How can a small helical protein grip a surface made mostly of loops, where greasy side chains, charges and backbone groups lie side by side? That was the problem posed to a 75-residue minibinder by a site on the small subunit of a bacterial phenylpropionate dioxygenase.

Target sequence: MNFENERLATRLVVSEGQLLDSRDWDGWLDLYLTNAEYWIPCWRDELDSTNDPKTELSMIYYSERAGLEDRVYRIKTGRSLASTPLPRTCHIITPTSFKDIGNSFFEVKSNWATFSYKNGTEHYFFGGQIHTLFLDNDKMKIAKRKVLVMNEIIPNVLDIYSV

Starting binder: SPEAEAKIRKIAEEFIQSKKVNKSMLGQALRMMVNNPDASAEILFGESAKELVAGFKKEGKELILDEKGVLRDII

The predicted pose of the binder on its target:
Amino acid sequence: MNFENERLATRLVVSEGQLLDSRDWDGWLDLYLTNAEYWIPCWRDELDSTNDPKTELSMIYYSERAGLEDRVYRIKTGRSLASTPLPRTCHIITPTSFKDIGNSFFEVKSNWATFSYKNGTEHYFFGGQIHTLFLDNDKMKIAKRKVLVMNEIIPNVLDIYSV
Amino acid sequence: SPEAEAKIRKIAEEFIQSKKVNKSMLGQALRMMVNNPDASAEILFGESAKELVAGFKKEGKELILDEKGVLRDII
């Protein structure tokens, strides 16, 4: 196992939250491969999340980065009412495991929480997530991100900066 | 219309406050759609947009989408 690859992978996962907190949308998008999957499944019941984004409900599922680009565009242009004004956010991200899964792919699991303030009200979102990363010419990129949201009651609108 | 928007927001909050996992997720989806009034369900949710329609029907609600897939009402 390569210390440098683990360092790069876990640093990317933590830096994703920092880019979102600083509203560096272009820097955040650049973490993703153009064909990256982005998936926030729903819960089927109290114990099981949905497993197939093509046949089961997801809160968000994009099979490529273009969907994230559309969301960023809407934030930047003021077309997202929920993002006007943007909340102040603080992402707390703790990587919990790293795996080399071969062919320059890596997997990082992490716990996450996002604290959010907007219009006199504070909320939080929390859960676990799995990043599948690809090392491309010394740069780690996100090939897939699966985000489990553990909140039973979503206190506000869930968007890219919430997770 | 403002009347449809108000109705959609009310239903979204009722679903969110139900404390049922599936209803909370559907309520959050409604809230997302009403806060992005020129975005289609396909843009917001990707390929799972059709599962939202099915989910609302199971709860006795029908989403009224225009020809671009943008939410206009719920009945």
């Amino acid at each position: 196992m390569n210390f440098e690859n683990e360092r790069l992978a876990t640093r990317l996962v933590v830096s994703e939250g920092q880019l979102l907190d600083s509203r560096d949308w272009d820097g955040w998008l650049d973490l993703y491969l153009t064909n990256a999957e982005y998936w926030i499944p729903c819960w089927r019941d109290e114990l099981d999340s949905t497993n197939d984004p093509k046949t089961e409900l997801s809160m968000i599922y994009y099979s490529e980065r273009a969907g994230l680009e559309d969301r960023v565009y809407r934030i930047k242009t003021g077309r997202s009412l929920a993002s006007t004004p943007l909340p102040r956010t603080c992402h707390i991200i703790t990587p919990t495991s790293f795996k080399d899964i071969g062919n320059s792919f890596f997997e990082v699991k992490s716990n996450w929480a996002t604290f959010s303030y907007k219009n006199g009200t504070e909320h939080y979102f929390f859960g676990g997530q799995i990043h599948t990363l690809f090392l491309d010419n010394d740069k780690m990129k996100i090939a897939k991100r699966k985000v489990l949201v553990m909140n039973e009651i979503i206190p506000n609108v869930l968007d890219i900066y919430s997770v | 219309s403002p009347e449809a928007e108000a109705k959609i927001r009310k239903i979204a909050e009722e679903f969110i406050q139900s404390k049922k996992v599936n209803k909370s997720m559907l309520g959050q989806a409604l809230r997302m759609m009403v806060n992005n009034p020129d975005a289609s369900a396909e843009i917001l949710f990707g390929e799972s947009a059709k599962e939202l329609v099915a989910g609302f029907k199971k709860e006795g609600k029908e989403l009224i989408l225009d020809e671009k897939g943008v939410l206009r009402d719920i009945i």

All structures and outcomes came from comparing computer predictions, and none was measured. Each candidate was made from the incumbent, the best design so far, and judged against it.

## Candidate 1

Q28→I + A29→H + E51→N came out ahead in the prediction and became the incumbent. In binder helix 2, I28 kept only target I154, giving up V157, L158 and a hydrogen bond to N156. H29, unlike alanine, reached target L57 and M59 and hydrogen-bonded to the S58 backbone. In helix 4, N51 added hydrogen bonds to the target backbone at P53 and E56. These gains may have outweighed the losses, but no substitution could be credited alone.

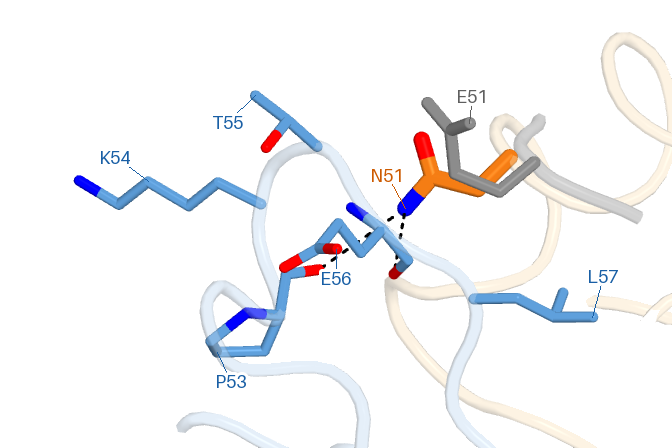
E51→N beside target P53 to L57, with the old side chain gray, the new one orange and target residues blue. Throughout, dashed lines are the polar contacts of just the one model drawn; the text follows the consensus of the predictions, so the two can differ.

## Candidate 2

N36→G fell far behind. This loop asparagine had only grazed target S80, A82 and V157, yet the variant could not be placed reliably. Glycine may have made the loop too flexible.

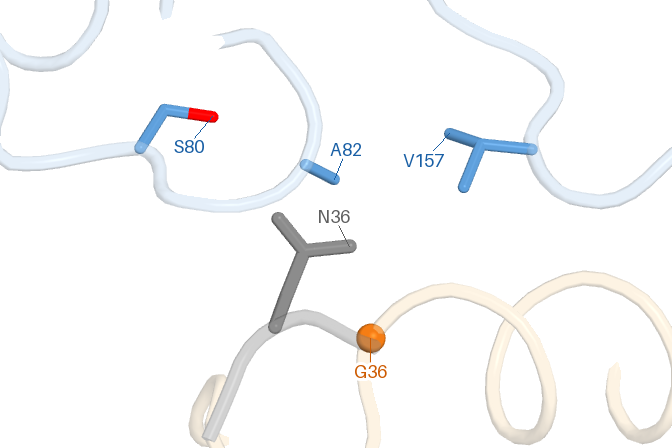
N36→G laid onto the earlier pose, near target S80, A82 and V157.

## Candidate 3

V21→A + R31→F + S48→H also finished far behind, with no dependable binding geometry. V21 had rested against target W43 and D45, while R31 and S48 had hydrogen-bonded to the target backbone at I154 and S58. Lost packing, lost bonds or crowding could each have been responsible.

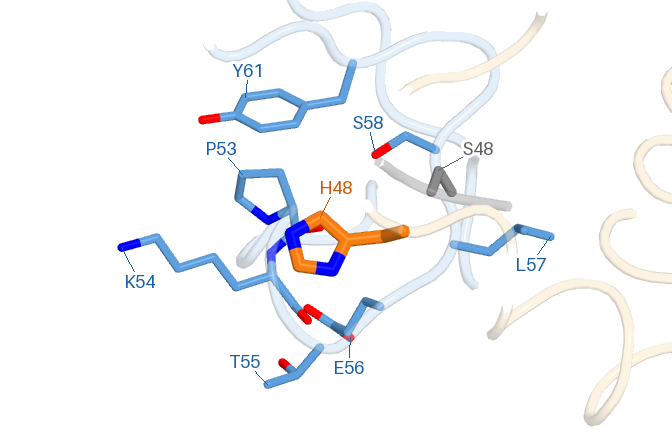
S48→H with target P53 to S58 and Y61.

## Candidate 4

With I43→D, in helix 3, the design moved ahead, and the substitution was kept. Aspartate retained a backbone hydrogen bond to target R71, lost one to Y62 and formed a salt bridge with R74. An acid probably suited these arginines better than a hydrocarbon did, even though binder D38 gave up its own bridge to R74.

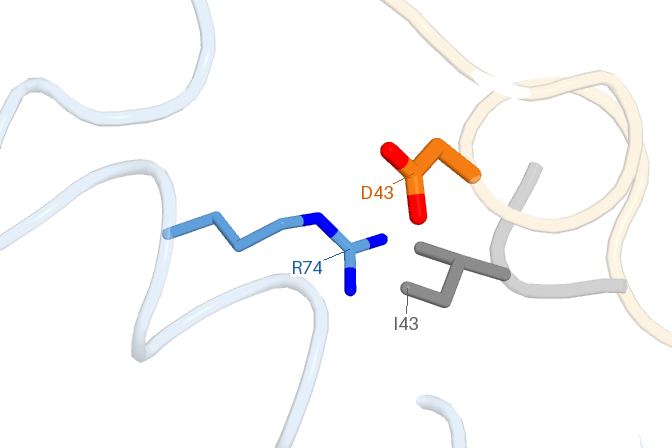
I43→D beside target R74.

## Candidate 5

The prediction put K50→Q, in helix 4, far behind. Both side chains merely brushed target K54, and binder N35 even gained a hydrogen bond to target N156. The contacts did not explain the drop.

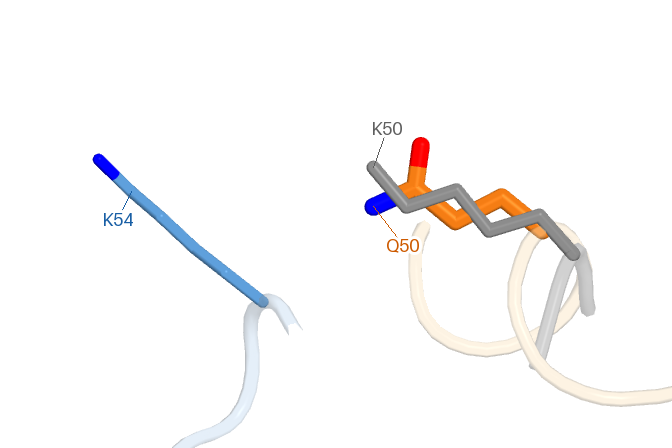
K50→Q beside target K54.

## Candidate 6

H29→M + R31→K + F45→V trailed by a wide margin and had no trustworthy placement. R31 had made little contact, but H29 and F45 had both leaned on target M59, with H29 also bonding to the S58 backbone. Removing both rings plausibly undermined that patch, although the three effects were not separated.

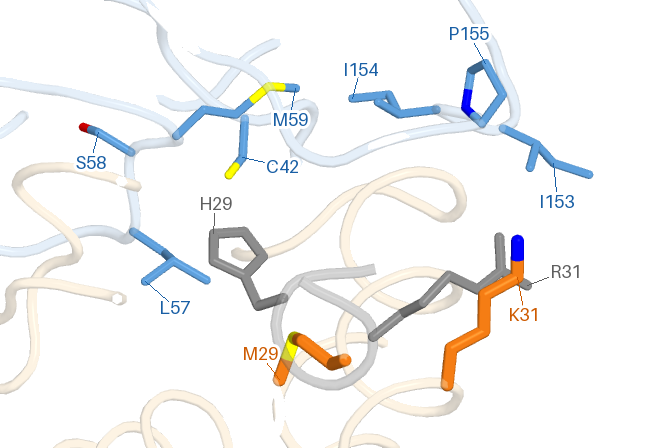
H29→M + R31→K with target C42, L57 to M59 and I153 to P155.

## Candidate 7

E47→Q, in helix 4, came out far behind. Glutamine preserved the hydrogen bonds to target Y61 and S63 and lost only the packing against S63. The negative charge may have mattered, but so small a change in contacts hardly accounted for the result.

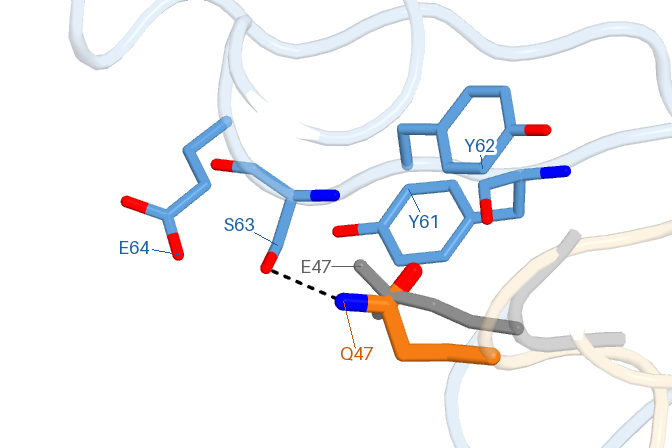
E47→Q alongside target Y61, Y62, S63 and E64.

## Candidate 8

S24→R pulled far ahead in the prediction and was carried forward. From helix 2, serine had scarcely reached target E152, whereas arginine formed salt bridges with both E46 and E152. Its length and positive charge likely let it tie together two acidic loops. Elsewhere, binder D38 gained a hydrogen bond to the target L81 backbone, and binder M32 lost touch with target L158.

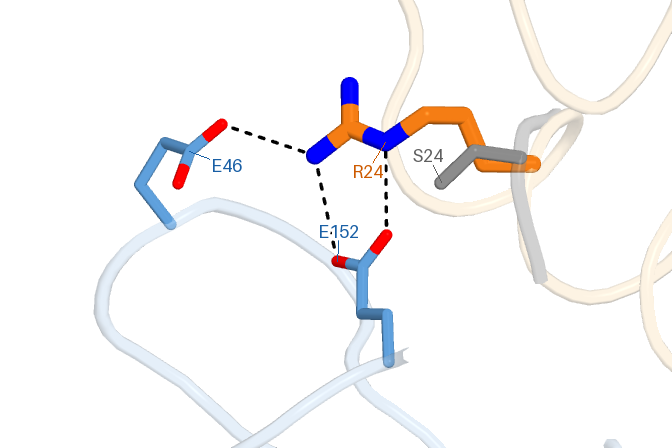
S24→R with target E46 and E152.

## Candidate 9

G46→M left the design far behind, its position on the target uncertain. The glycine, in the loop between helices 3 and 4, had lightly touched target Y61, Y62 and R71. Methionine may have lacked room there, or disfavored the backbone shape of the turn.

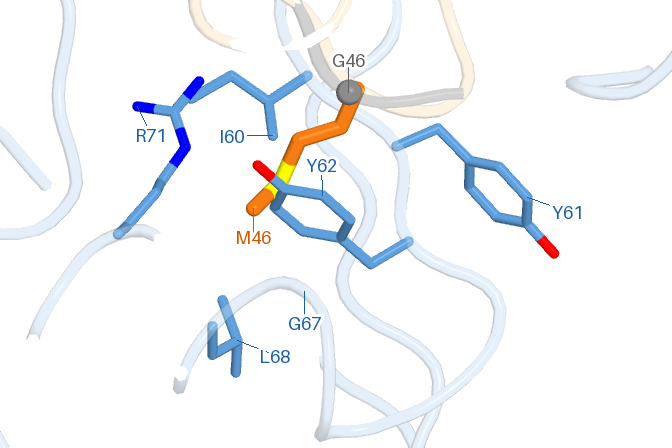
G46→M laid onto the earlier pose, near target Y61, Y62 and R71.

## Candidate 10

E42→V came out about level, so the incumbent stayed. Either side chain at this helix 3 position only skimmed target Y62, which probably explained the indifference to charge and shape.

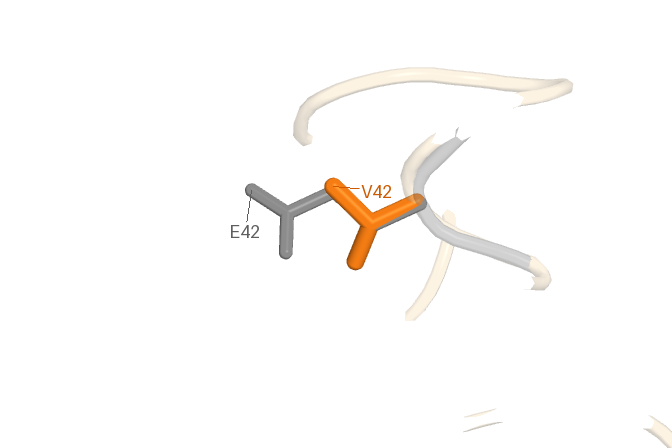
E42→V, with no target residue close enough to be drawn.

## Candidate 11

K50→Q, now tried on the incumbent carrying R24, roughly tied and was not kept. Contact with target K54 again remained marginal. The earlier penalty may have depended on the surrounding sequence or reflected variability in the prediction.

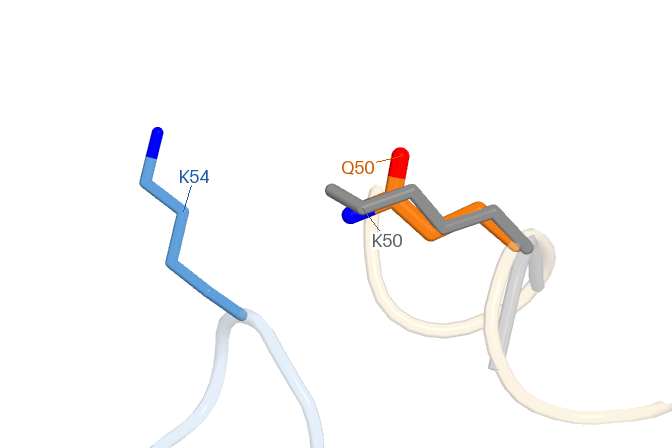
K50→Q near target K54.

## Candidate 12

V21→E + R24→I + S48→E landed far behind and could not be docked with confidence. V21 had lain along target W43 to E46, R24 had bridged E46 and E152, and S48 had bonded to the S58 backbone. Removing a positive charge while adding a negative one near those acids was a likely cause, though bulk at position 48 could have contributed.

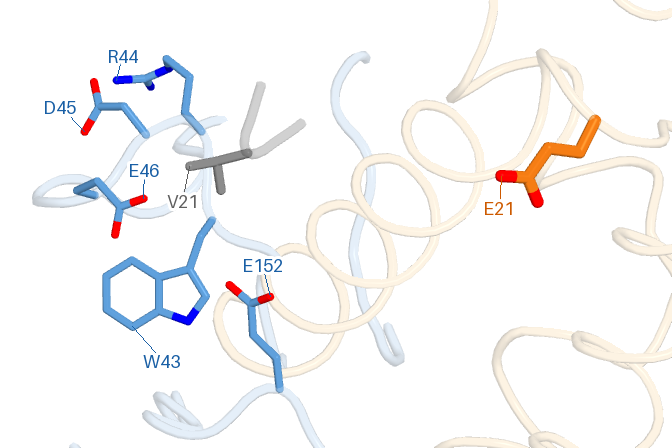
V21→E laid onto the earlier pose, with target W43 to E46 and E152.

## Candidate 13

M25→Y, in helix 2, ran about even with the incumbent, and methionine stayed. Tyrosine held the same contacts with target C42, W43 and E152 and added M59. The site apparently had room for a ring without rewarding it.

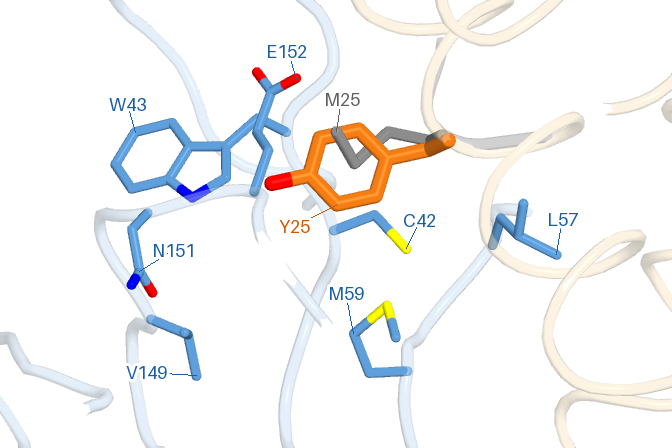
M25→Y among target residues including C42, W43, M59 and E152.

## Candidate 14

N22→Q, also in helix 2, made no clear difference and was set aside. Asparagine had hardly met target W43 and R44, while the longer glutamine lay against R44 and bonded to its backbone. That bond may have done little more than replace one to water.

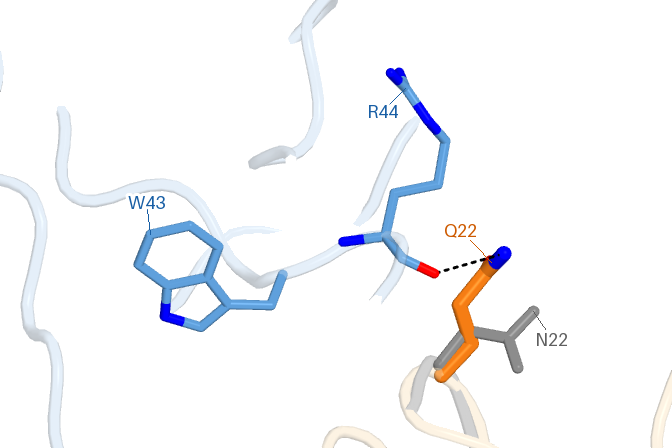
N22→Q beside target W43 and R44.

## Candidate 15

R24→E + L44→Q + E47→D dropped far behind, leaving no credible pose. Position 24 now offered an acid to target E46 and E152, and the shorter D47 may have strained the bonds to target S63. L44 had bonded to target R71 through its backbone, making it a less obvious suspect.

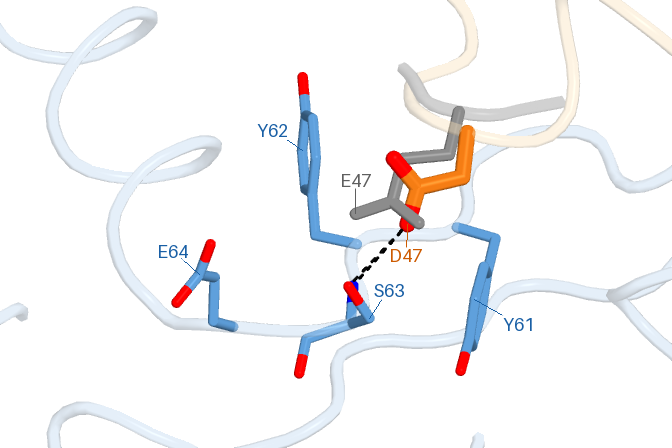
E47→D alongside target Y61 to E64.

## Candidate 16

For N36→L + L44→I + N51→F, the prediction was roughly a draw, and the incumbent stood. L36 traded hydrogen bonds to target N156 for packing against A82 and V157. I44 kept the backbone bond to target R71. F51 lost its bonds to target P53 and E56 but spread across K54 to L57. Added packing may have offset the lost polar contacts.

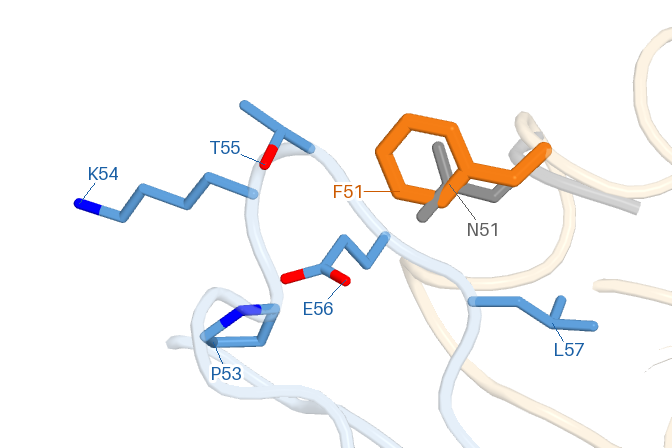
N51→F with target P53 to L57.

## What the target wanted

The best design overall was candidate 8, far ahead of the start in the prediction and with a confidently modelled interface. It carried S24→R + Q28→I + A29→H + I43→D + E51→N.

Final binder: SPEAEAKIRKIAEEFIQSKKVNKRMLGIHLRMMVNNPDASAEDLFGESAKNLVAGFKKEGKELILDEKGVLRDII

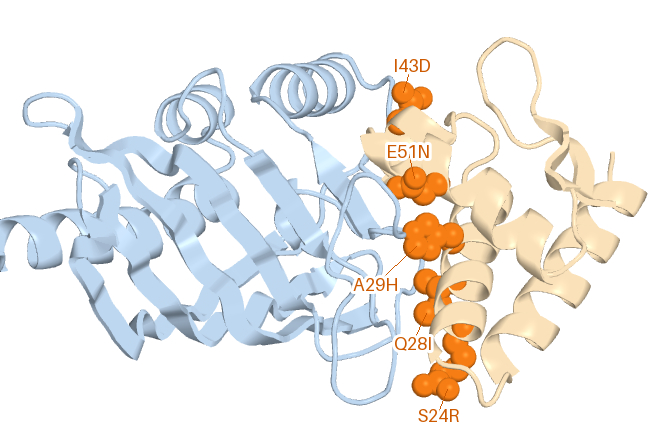
The final complex, with the target pale blue, the binder pale orange and side chains that differ from the start as orange spheres.

The predictions most clearly favored complementary charges: arginine at binder position 24 for target E46 and E152, and aspartate at 43 for target R74. Helix 2 supplied nonpolar packing, with V21 and M25 against target W43, and I28 and M32 against I154. Binder H29, F45, E47, S48 and N51 hydrogen-bonded along the target backbone between P53 and S63. Glutamate was preferred to glutamine at 47, while I28, H29 and N51 were favored only as a group.

The predictions argued against glycine at 36 and bulky methionine at 46. From combined substitutions only, they also cautioned against acids at 21 or 24, large residues at 48, and removing the rings at 29 and 45. Positions 22, 25 and 42 tolerated the alternatives tried, and extra contacts alone did not guarantee better predicted binding.